Stepwise editing of an antibody Fv against a plant KH domain

The target was the KH domain of zinc finger CCCH domain-containing protein 36 from Arabidopsis thaliana.

Target sequence (residues unprefixed): SATARFSVDASLAGAIIGKGGVSSKQICRQTGVKLSIQDHERDPNLKNIVLEGTLEQISEASAMV

Starting Fv (heavy chain H: and light chain L:, each numbered sequentially): VH: QVQLVQSGAEVKKPGSSVKVSCKASGGSISSFGISWVRQAPGQGLEWMGWIIPIYRMYNYAQKFQGRVIITADESSNTAYMELNSLKSEDTAVYYCAKMERIKGSRGSRALLSIISIWGQGTMVTVSS VL: DIVLTQTPLSLPVSLGDQASISCRSSQSLSFSSGDTGLHWYLQKPGQSPKLLIYKASNRASGVPDRFSGSGSGTDFTLKISRVEAEDLGVYFCSQQFFPVPTTFGAGTKLELK

A model of the two together, with the target as the first chain:
Amino acid sequence: SATARFSVDASLAGAIIGKGGVSSKQICRQTGVKLSIQDHERDPNLKNIVLEGTLEQISEASAMV
Amino acid sequence: QVQLVQSGAEVKKPGSSVKVSCKASGGSISSFGISWVRQAPGQGLEWMGWIIPIYRMYNYAQKFQGRVIITADESSNTAYMELNSLKSEDTAVYYCAKMERIKGSRGSRALLSIISIWGQGTMVTVSS
Amino acid sequence: DIVLTQTPLSLPVSLGDQASISCRSSQSLSFSSGDTGLHWYLQKPGQSPKLLIYKASNRASGVPDRFSGSGSGTDFTLKISRVEAEDLGVYFCSQQFFPVPTTFGAGTKLELK
């Protein structure tokens, strides 16, 4: 019922995803949040992280990041 | 004790840009985030965005996407907010503020953060 | 966006009165843990806002105990047991859930009758 969006360095985005998406899948399973990663609209060194879910789910996912 | 000191008042013409600085003392901006909030004369508070300098993480309110740039320089311990394509409705006091992690209940997995310490504000007046 | 509705927008008082300010949220601000992301700020005339109450009911450092906060879910209240001249100004509620965008209520002006 809420959406949070923020930009990070591409290297941090890679760490959030993990190899084969293992880390991002774990975050989604443990919290129930919908997590997606998008290319930054202007800077190829940046990625956008989008979290969708309840406020509690988003806050829990942010602690894992 | 962290203190935030902002740059001085500015008078700008429509279509120009302003860059407000926010220098921290008593603590490193590496250890906390900076949020930017503005207040038009006689009006309420409006959140603009935040930056977490050590991780180069940031977010902008949708209203300001494309017009606002929030940056930080860890070597000078200073954060900046730049607002482009200024209009008369951008006339406001602009505040920077410390974002502070706070403890949740025992056993909580959630991240809690609050805006705690505010700078003195920077008046930006946009008039032709 | 999470909308915070404060009532009243203006609260005229006499010194020594009890004051009560309401903040209602468009969605629940409480976690299953009991943690609540609703906070109160006071902005005195000519000054920056200052944190007054965090997590609905916790007084910030240096805040007198005549200030109390309560509520959970969508309904929150700030009370001042005996208003003093230094309490005059505008009170804002705010929801803050990192990294969700922060919002503020419109403010309640506490002023002398």

All structures and binding effects described here were computed, and however plausible, they remain unmeasured predictions.

The first step put lysine in place of H:Arg56 and asparagine in place of L:Phe31. The arginine, in CDR-H2, formed a salt bridge with Asp9, and the phenylalanine, in CDR-L1, lay against the helical residues Leu55, Glu56 and Ser59. The variant scored below the starting design, which remained the reference. No reliable binding mode emerged. Lysine preserves charge but lacks arginine's broad hydrogen-bonding group, while asparagine gives up a hydrophobic surface, so either could have contributed.

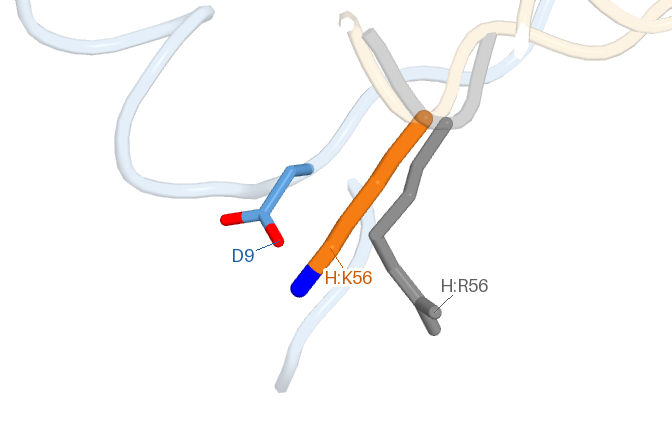
Lysine in place of H:Arg56 near Asp9, with the old side chain gray, the new one orange and target residues blue. Dashes in these pictures mark polar contacts in a single prediction; the text counts only contacts that most of the models share.

Next came lysine in place of L:Ser32, which hydrogen-bonded to Glu56, and isoleucine in place of L:Thr102, a CDR-L3 residue without lasting target contact. The modelled interface improved, and both edits entered the reference. The lysine kept the backbone hydrogen bond but not serine's side-chain bond, the isoleucine stayed clear of the target, and the L:Phe98 backbone gained a hydrogen bond to Ser62. Positive charge beside Glu56 may have helped, as may a change in CDR-L3 shape.

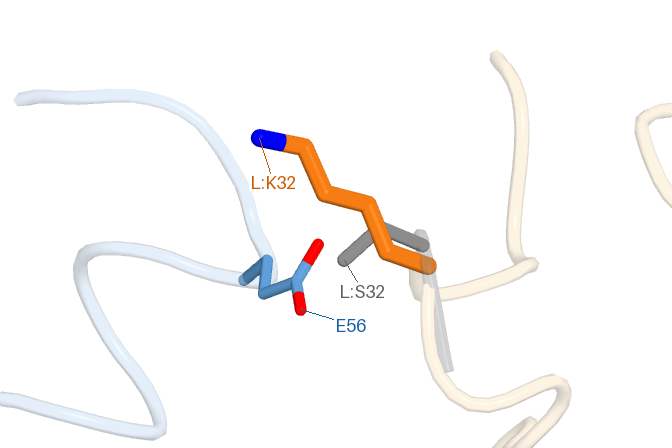
Lysine in place of L:Ser32, beside Glu56.

The third step combined lysine in place of H:Tyr58 with methionine in place of L:Val100. The tyrosine rested on strand residue Ser7 and hydrogen-bonded to it backbone to backbone; the valine touched Leu55 and Ile58. This pair ranked worse. Lysine retained only the backbone bond, and methionine reached additionally to Thr3 and Ala4. Meanwhile, H:Ala110 left Ser59 and L:Phe98 lost its bond to Ser62, suggesting that the longer methionine might have displaced nearby loops.

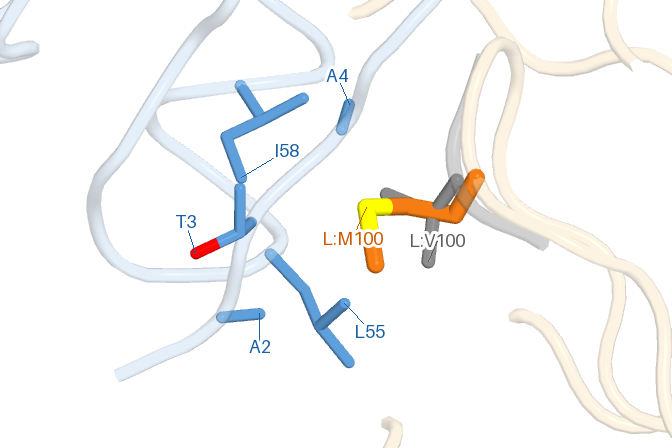
Methionine in place of L:Val100, with Ala2, Thr3, Ala4, Leu55 and Ile58.

Lysine in place of H:Tyr58 was then paired with threonine in place of H:Leu111, a CDR-H3 residue that touched Ala63 and hydrogen-bonded through its backbone to Ser59. The prediction was essentially unchanged, and neither edit was kept. Lysine again held Ser7 by the backbone alone. Threonine gave up Ala63 and the bond to the Ser59 backbone, although its own backbone still bonded to that serine. Both edits may have been harmless, or their effects may have cancelled.

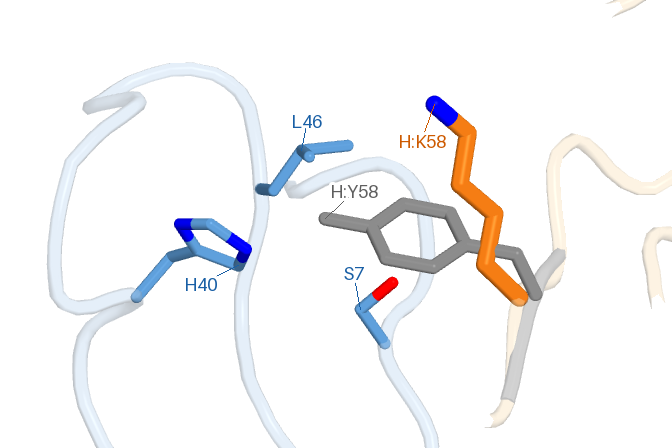
Lysine in place of H:Tyr58, with Ser7, His40 and Leu46.

Alanine in place of L:Val100 shortened the side chain facing Leu55 and Ile58. The result was a predicted loss, and the complex could not be modelled with confidence. Since this edit stood alone, it implicated the valine directly: a single methyl group probably could not fill the space against these hydrophobic helix residues.

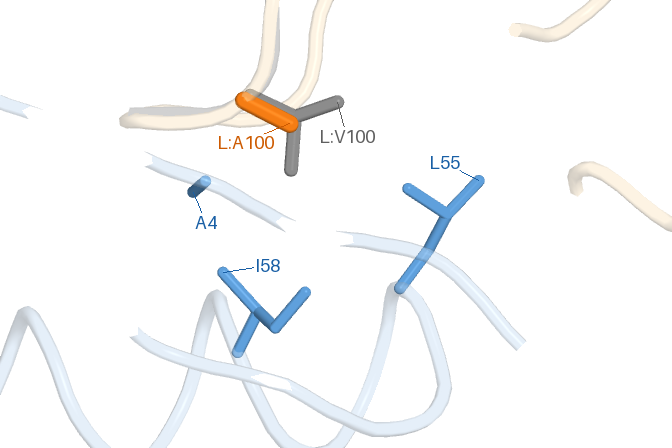
Alanine in place of L:Val100, with Ala4, Leu55 and Ile58.

The sixth step introduced glycine in place of L:Ser28, which only grazed Leu55 from CDR-L1. The variant scored level with the reference and was not retained. Glycine made similarly faint contact, so the serine side chain apparently contributed little.

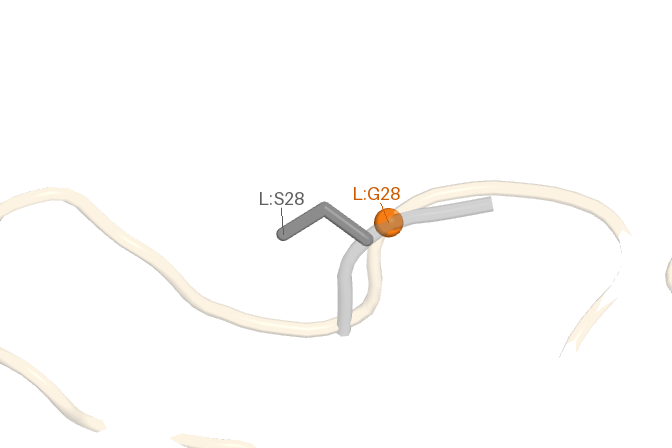
Glycine in place of L:Ser28, with no target residue near enough to draw.

Alanine in place of L:Pro101 altered a CDR-L3 residue that brushed Thr3 and Ala4. The ranking hardly moved, and the proline stayed. Alanine made no persistent contact, and H:Leu111 lost its bond to the Ser59 backbone. Neither that bond nor the proline ring seemed essential.

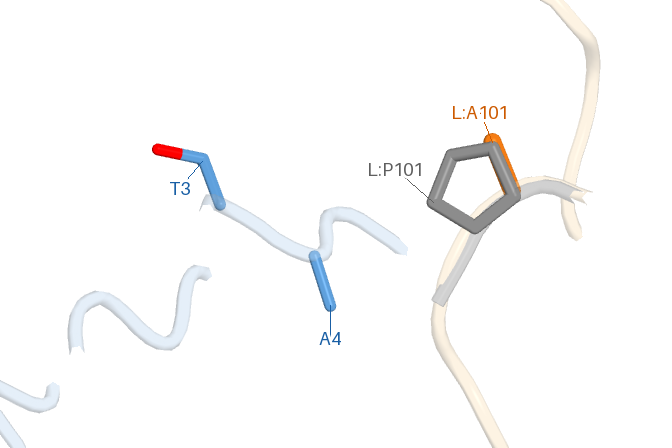
Alanine in place of L:Pro101, near Thr3 and Ala4.

The eighth step placed isoleucine in place of H:Tyr58, the partner of Ser7, and proline in place of H:Ile102, a CDR-H3 residue with no stable target contact. This design came out behind in the prediction. Isoleucine kept the backbone bond to Ser7 without packing against it, and proline remained off the target. H:Leu111 lost its bond to the Ser59 backbone, and L:Pro99 drew away from Ala4. Losing the ring could have mattered, as could constraining CDR-H3 with proline.

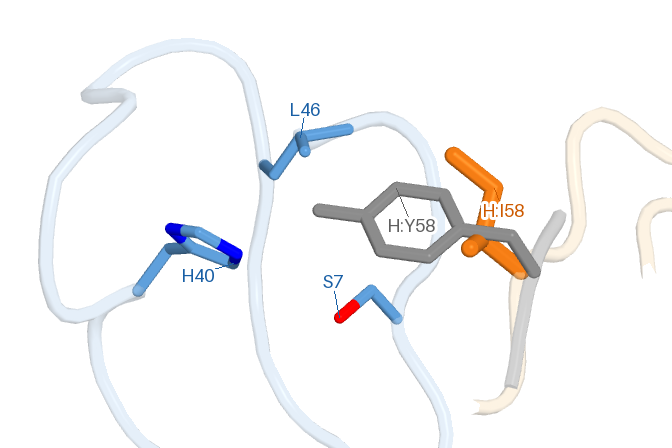
Isoleucine in place of H:Tyr58, with Ser7, His40 and Leu46.

Tyrosine in place of H:Arg56, the salt-bridge partner of Asp9, was tried with leucine in place of L:Phe97, which lay against Leu55. The variant scored below the reference and yielded no dependable arrangement of the complex. Tyrosine cannot pair charges with aspartate, and leucine offers less surface than phenylalanine. Both replacements of H:Arg56 had thus accompanied predicted losses, though neither was tested alone.

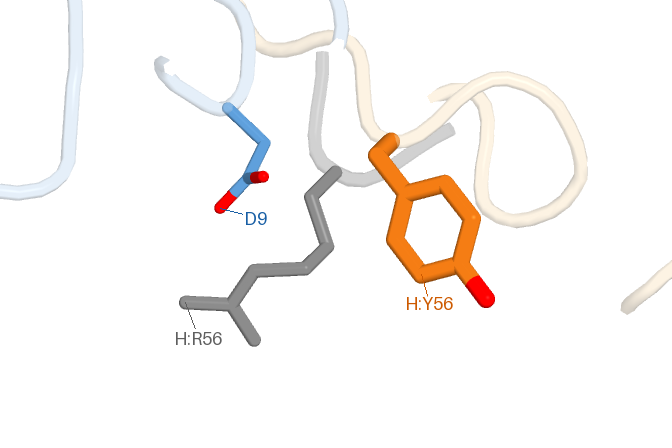
Tyrosine in place of H:Arg56, near Asp9.

The tenth step brought isoleucine in place of L:Phe31, which spanned Leu55, Glu56 and Ser59, and arginine in place of L:Pro99, which sat against Ala4, Phe6, Ile58 and Ser62. The modelled interface deteriorated. Isoleucine touched only Glu56, against which L:Lys32 now also packed. Arginine kept Phe6 and Ser62 and bonded to the latter's backbone, but lost Ala4 and Ile58, while L:Phe98 lost its bond to Ser62. The new polar contact probably could not repay the hydrophobic packing surrendered at both sites.

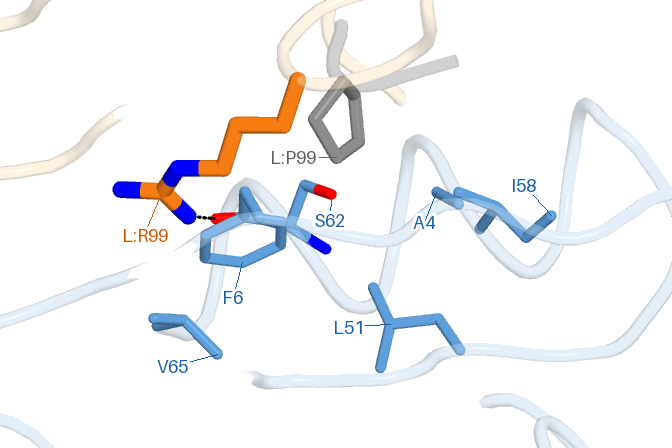
Arginine in place of L:Pro99, with Ala4, Phe6, Leu51, Ile58, Ser62 and Val65.

Threonine in place of H:Leu111, the residue meeting Ser59 and Ala63, returned alongside leucine in place of H:Pro53, a CDR-H2 residue lacking steady target contact. Together they gave a predicted gain and were carried forward. Threonine again kept only a bond from its backbone to Ser59, and the new leucine did not engage the target. These contacts did not explain the gain; altered loop shape or a more polar residue at H:111 might.

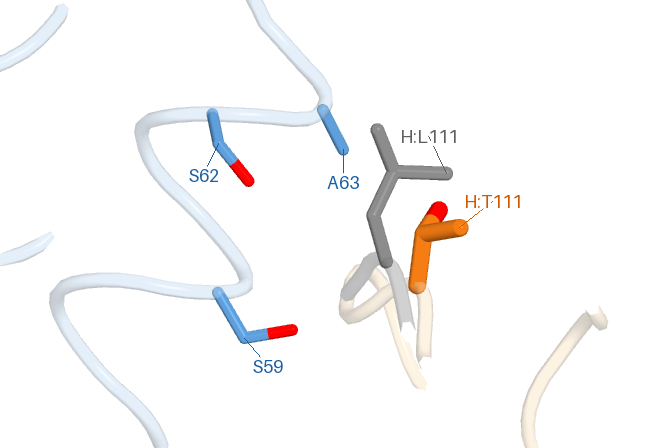
Threonine in place of H:Leu111, with Ser59, Ser62 and Ala63.

The twelfth step joined lysine in place of H:Tyr58, on Ser7, to methionine in place of L:Phe31, on Leu55, Glu56 and Ser59. The combination ranked worse. Lysine preserved just the backbone bond, methionine reached only Glu56, and L:Pro99 lost Ala4. Like isoleucine earlier, methionine missed Leu55, a plausible cost, although the lysine may have shared responsibility.

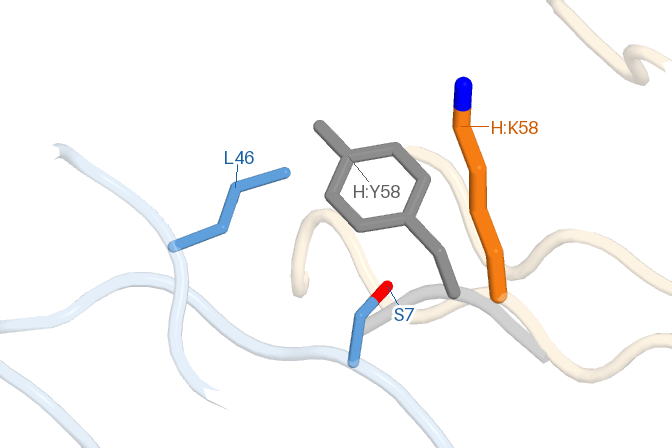
Lysine in place of H:Tyr58, with Ser7 and Leu46.

Tryptophan in place of L:Phe31, against the same helix residues, was then combined with leucine in place of L:Phe98, which rested on Ser62 and bonded to it through the backbone. A large predicted loss followed. Tryptophan touched Glu56 and Ser59 but not Leu55. Leucine left Ser62, its backbone bonding to Ser59 instead, and H:Met57 lost contact with Val8. A bulkier ring beside a reshaped CDR-L3 may have shifted the Fv on the target.

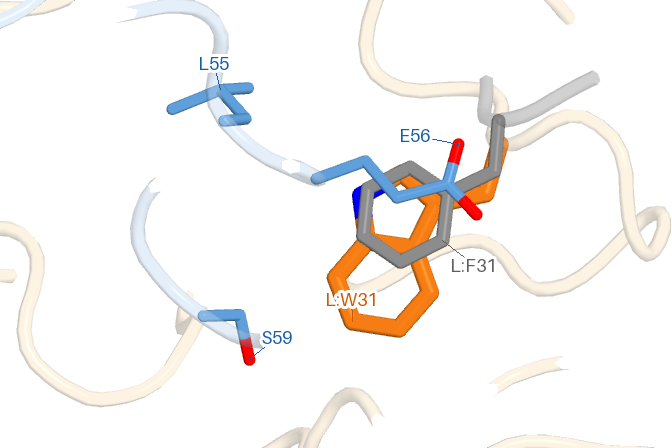
Tryptophan in place of L:Phe31, with Leu55, Glu56 and Ser59.

The fourteenth step was arginine in place of H:Tyr55, a CDR-H2 residue in glancing contact with Leu12. It came out ahead in the prediction and became the reference. Arginine only skimmed Leu12 and Val65, which hardly accounted for the gain. A flexible, charged side chain may suit this marginal position, perhaps through long-range attraction to acidic target residues, but no salt bridge appeared.

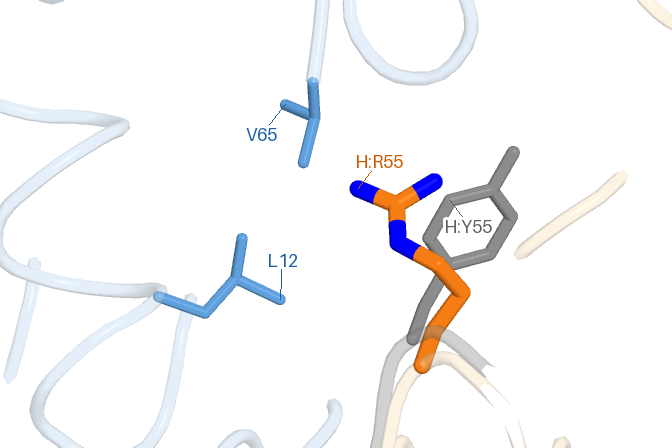
Arginine in place of H:Tyr55, near Leu12 and Val65.

Leucine in place of L:Phe31 followed, as a single edit at the contact with Leu55, Glu56 and Ser59. It scored about the same as the reference, which kept phenylalanine. Leucine lost Ser59 but held Glu56 and, unlike isoleucine, methionine or tryptophan, Leu55. This suggested that reaching Leu55 mattered more than aromaticity, although those other replacements had all come with a second edit.

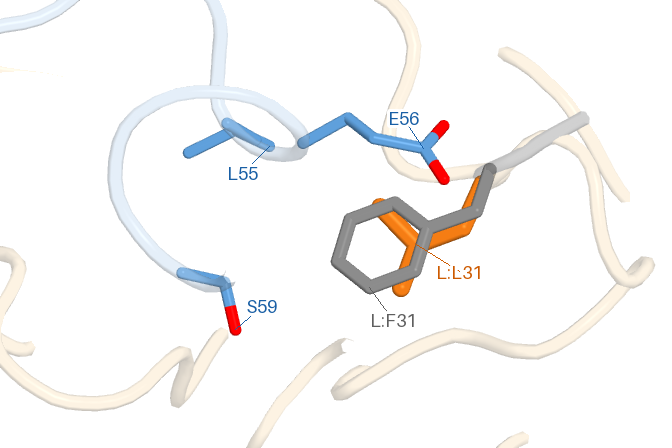
Leucine in place of L:Phe31, with Leu55, Glu56 and Ser59.

Lysine in place of H:Arg101 changed a CDR-H3 residue that lightly touched Ser62. The modelled interface was neither better nor worse, and arginine was retained. Lysine made no lasting contact, so the touch on Ser62 was probably dispensable; the need for positive charge went untested.

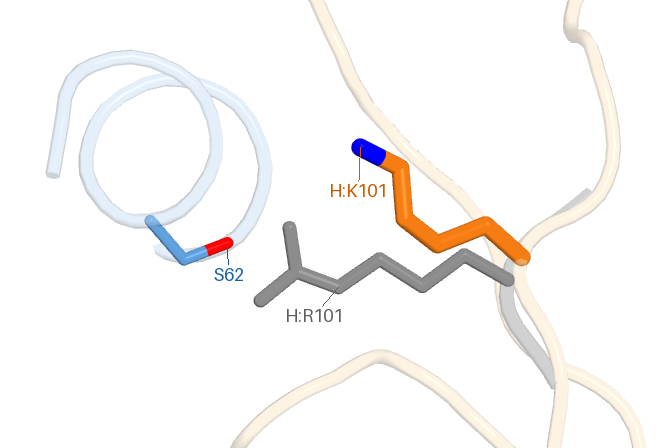
Lysine in place of H:Arg101, near Ser62.

The seventeenth step restored tyrosine in place of H:Arg55, which skimmed Leu12 and Val65, and again put leucine in place of L:Phe98, on Ser62. The design scored far below the reference. Tyrosine grazed only Leu12, while leucine kept the backbone bond to Ser62 but no longer packed against it. Undoing the earlier gain presumably explained part of the drop. However, leucine at L:98 had now appeared in two large predicted losses, suggesting that the phenyl ring mattered beyond the backbone bond.

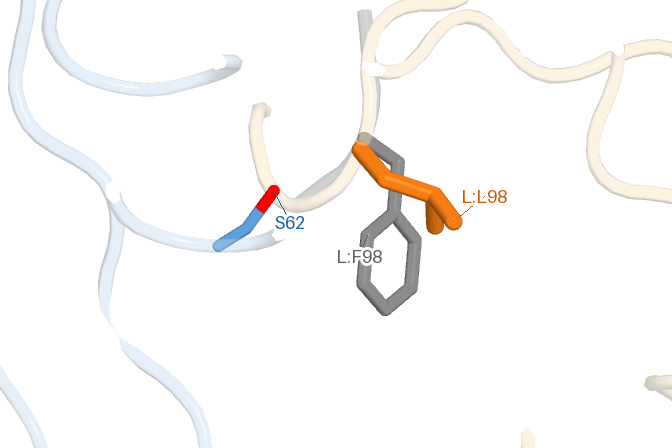
Leucine in place of L:Phe98, beside Ser62.

Methionine in place of H:Arg55, near Leu12 and Val65, was paired with phenylalanine in place of L:Val100, against Leu55 and Ile58. The pair ranked far worse. Yet contacts grew: methionine settled on Leu12, phenylalanine added Ala2 and Ala4 to valine's partners, and H:Tyr58 reached Leu46. The contacts alone did not explain the result. The ring may have crowded a valine-sized space, and losing arginine may have added to the cost.

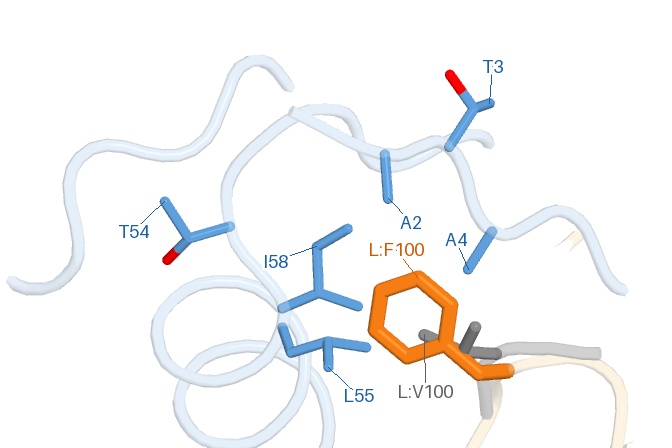
Phenylalanine in place of L:Val100, with Ala2, Thr3, Ala4, Thr54, Leu55 and Ile58.

The best design overall came from the fourteenth step and carried H:Leu53, H:Arg55, H:Thr111, L:Lys32 and L:Ile102. It ranked far better than the start, and its predicted interface was of moderate confidence.

Final sequence: VH: QVQLVQSGAEVKKPGSSVKVSCKASGGSISSFGISWVRQAPGQGLEWMGWIILIRRMYNYAQKFQGRVIITADESSNTAYMELNSLKSEDTAVYYCAKMERIKGSRGSRATLSIISIWGQGTMVTVSS VL: DIVLTQTPLSLPVSLGDQASISCRSSQSLSFKSGDTGLHWYLQKPGQSPKLLIYKASNRASGVPDRFSGSGSGTDFTLKISRVEAEDLGVYFCSQQFFPVPITFGAGTKLELK

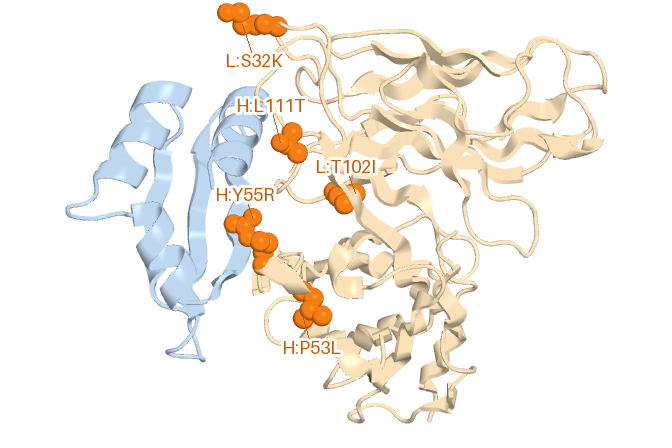
The whole final complex, with the target pale blue, the binder pale orange and side chains differing from the start as orange spheres.

Against this target, the predictions favored closely fitted hydrophobic side chains on the helix bearing Leu55, Ile58 and Ser62. Valine suited L:100, where both smaller and larger residues accompanied losses. L:31 appeared to need a residue reaching Leu55, either phenylalanine or leucine. L:Ile2 and L:Phe97 also covered Leu55, L:Phe98 lay on Ser62, and L:Pro99 bridged the helix and the strand residues Ala4 and Phe6. Along that strand, the favored design had H:Met57 on Phe6 and Val8, H:Asn59 on Phe6, H:Tyr58 backbone-paired with Ser7, and H:Arg56 in a salt bridge with Asp9.

Around this core, the predictions favored arginine at H:55 and, with less certain individual credit, lysine at L:32 beside Glu56 and threonine at H:111 beside Ser59. They argued against resizing L:Val100 and, on the evidence of paired edits, against replacing H:Arg56, introducing charge at L:99 or removing the ring at L:98. Additional contacts alone did not ensure better predicted binding.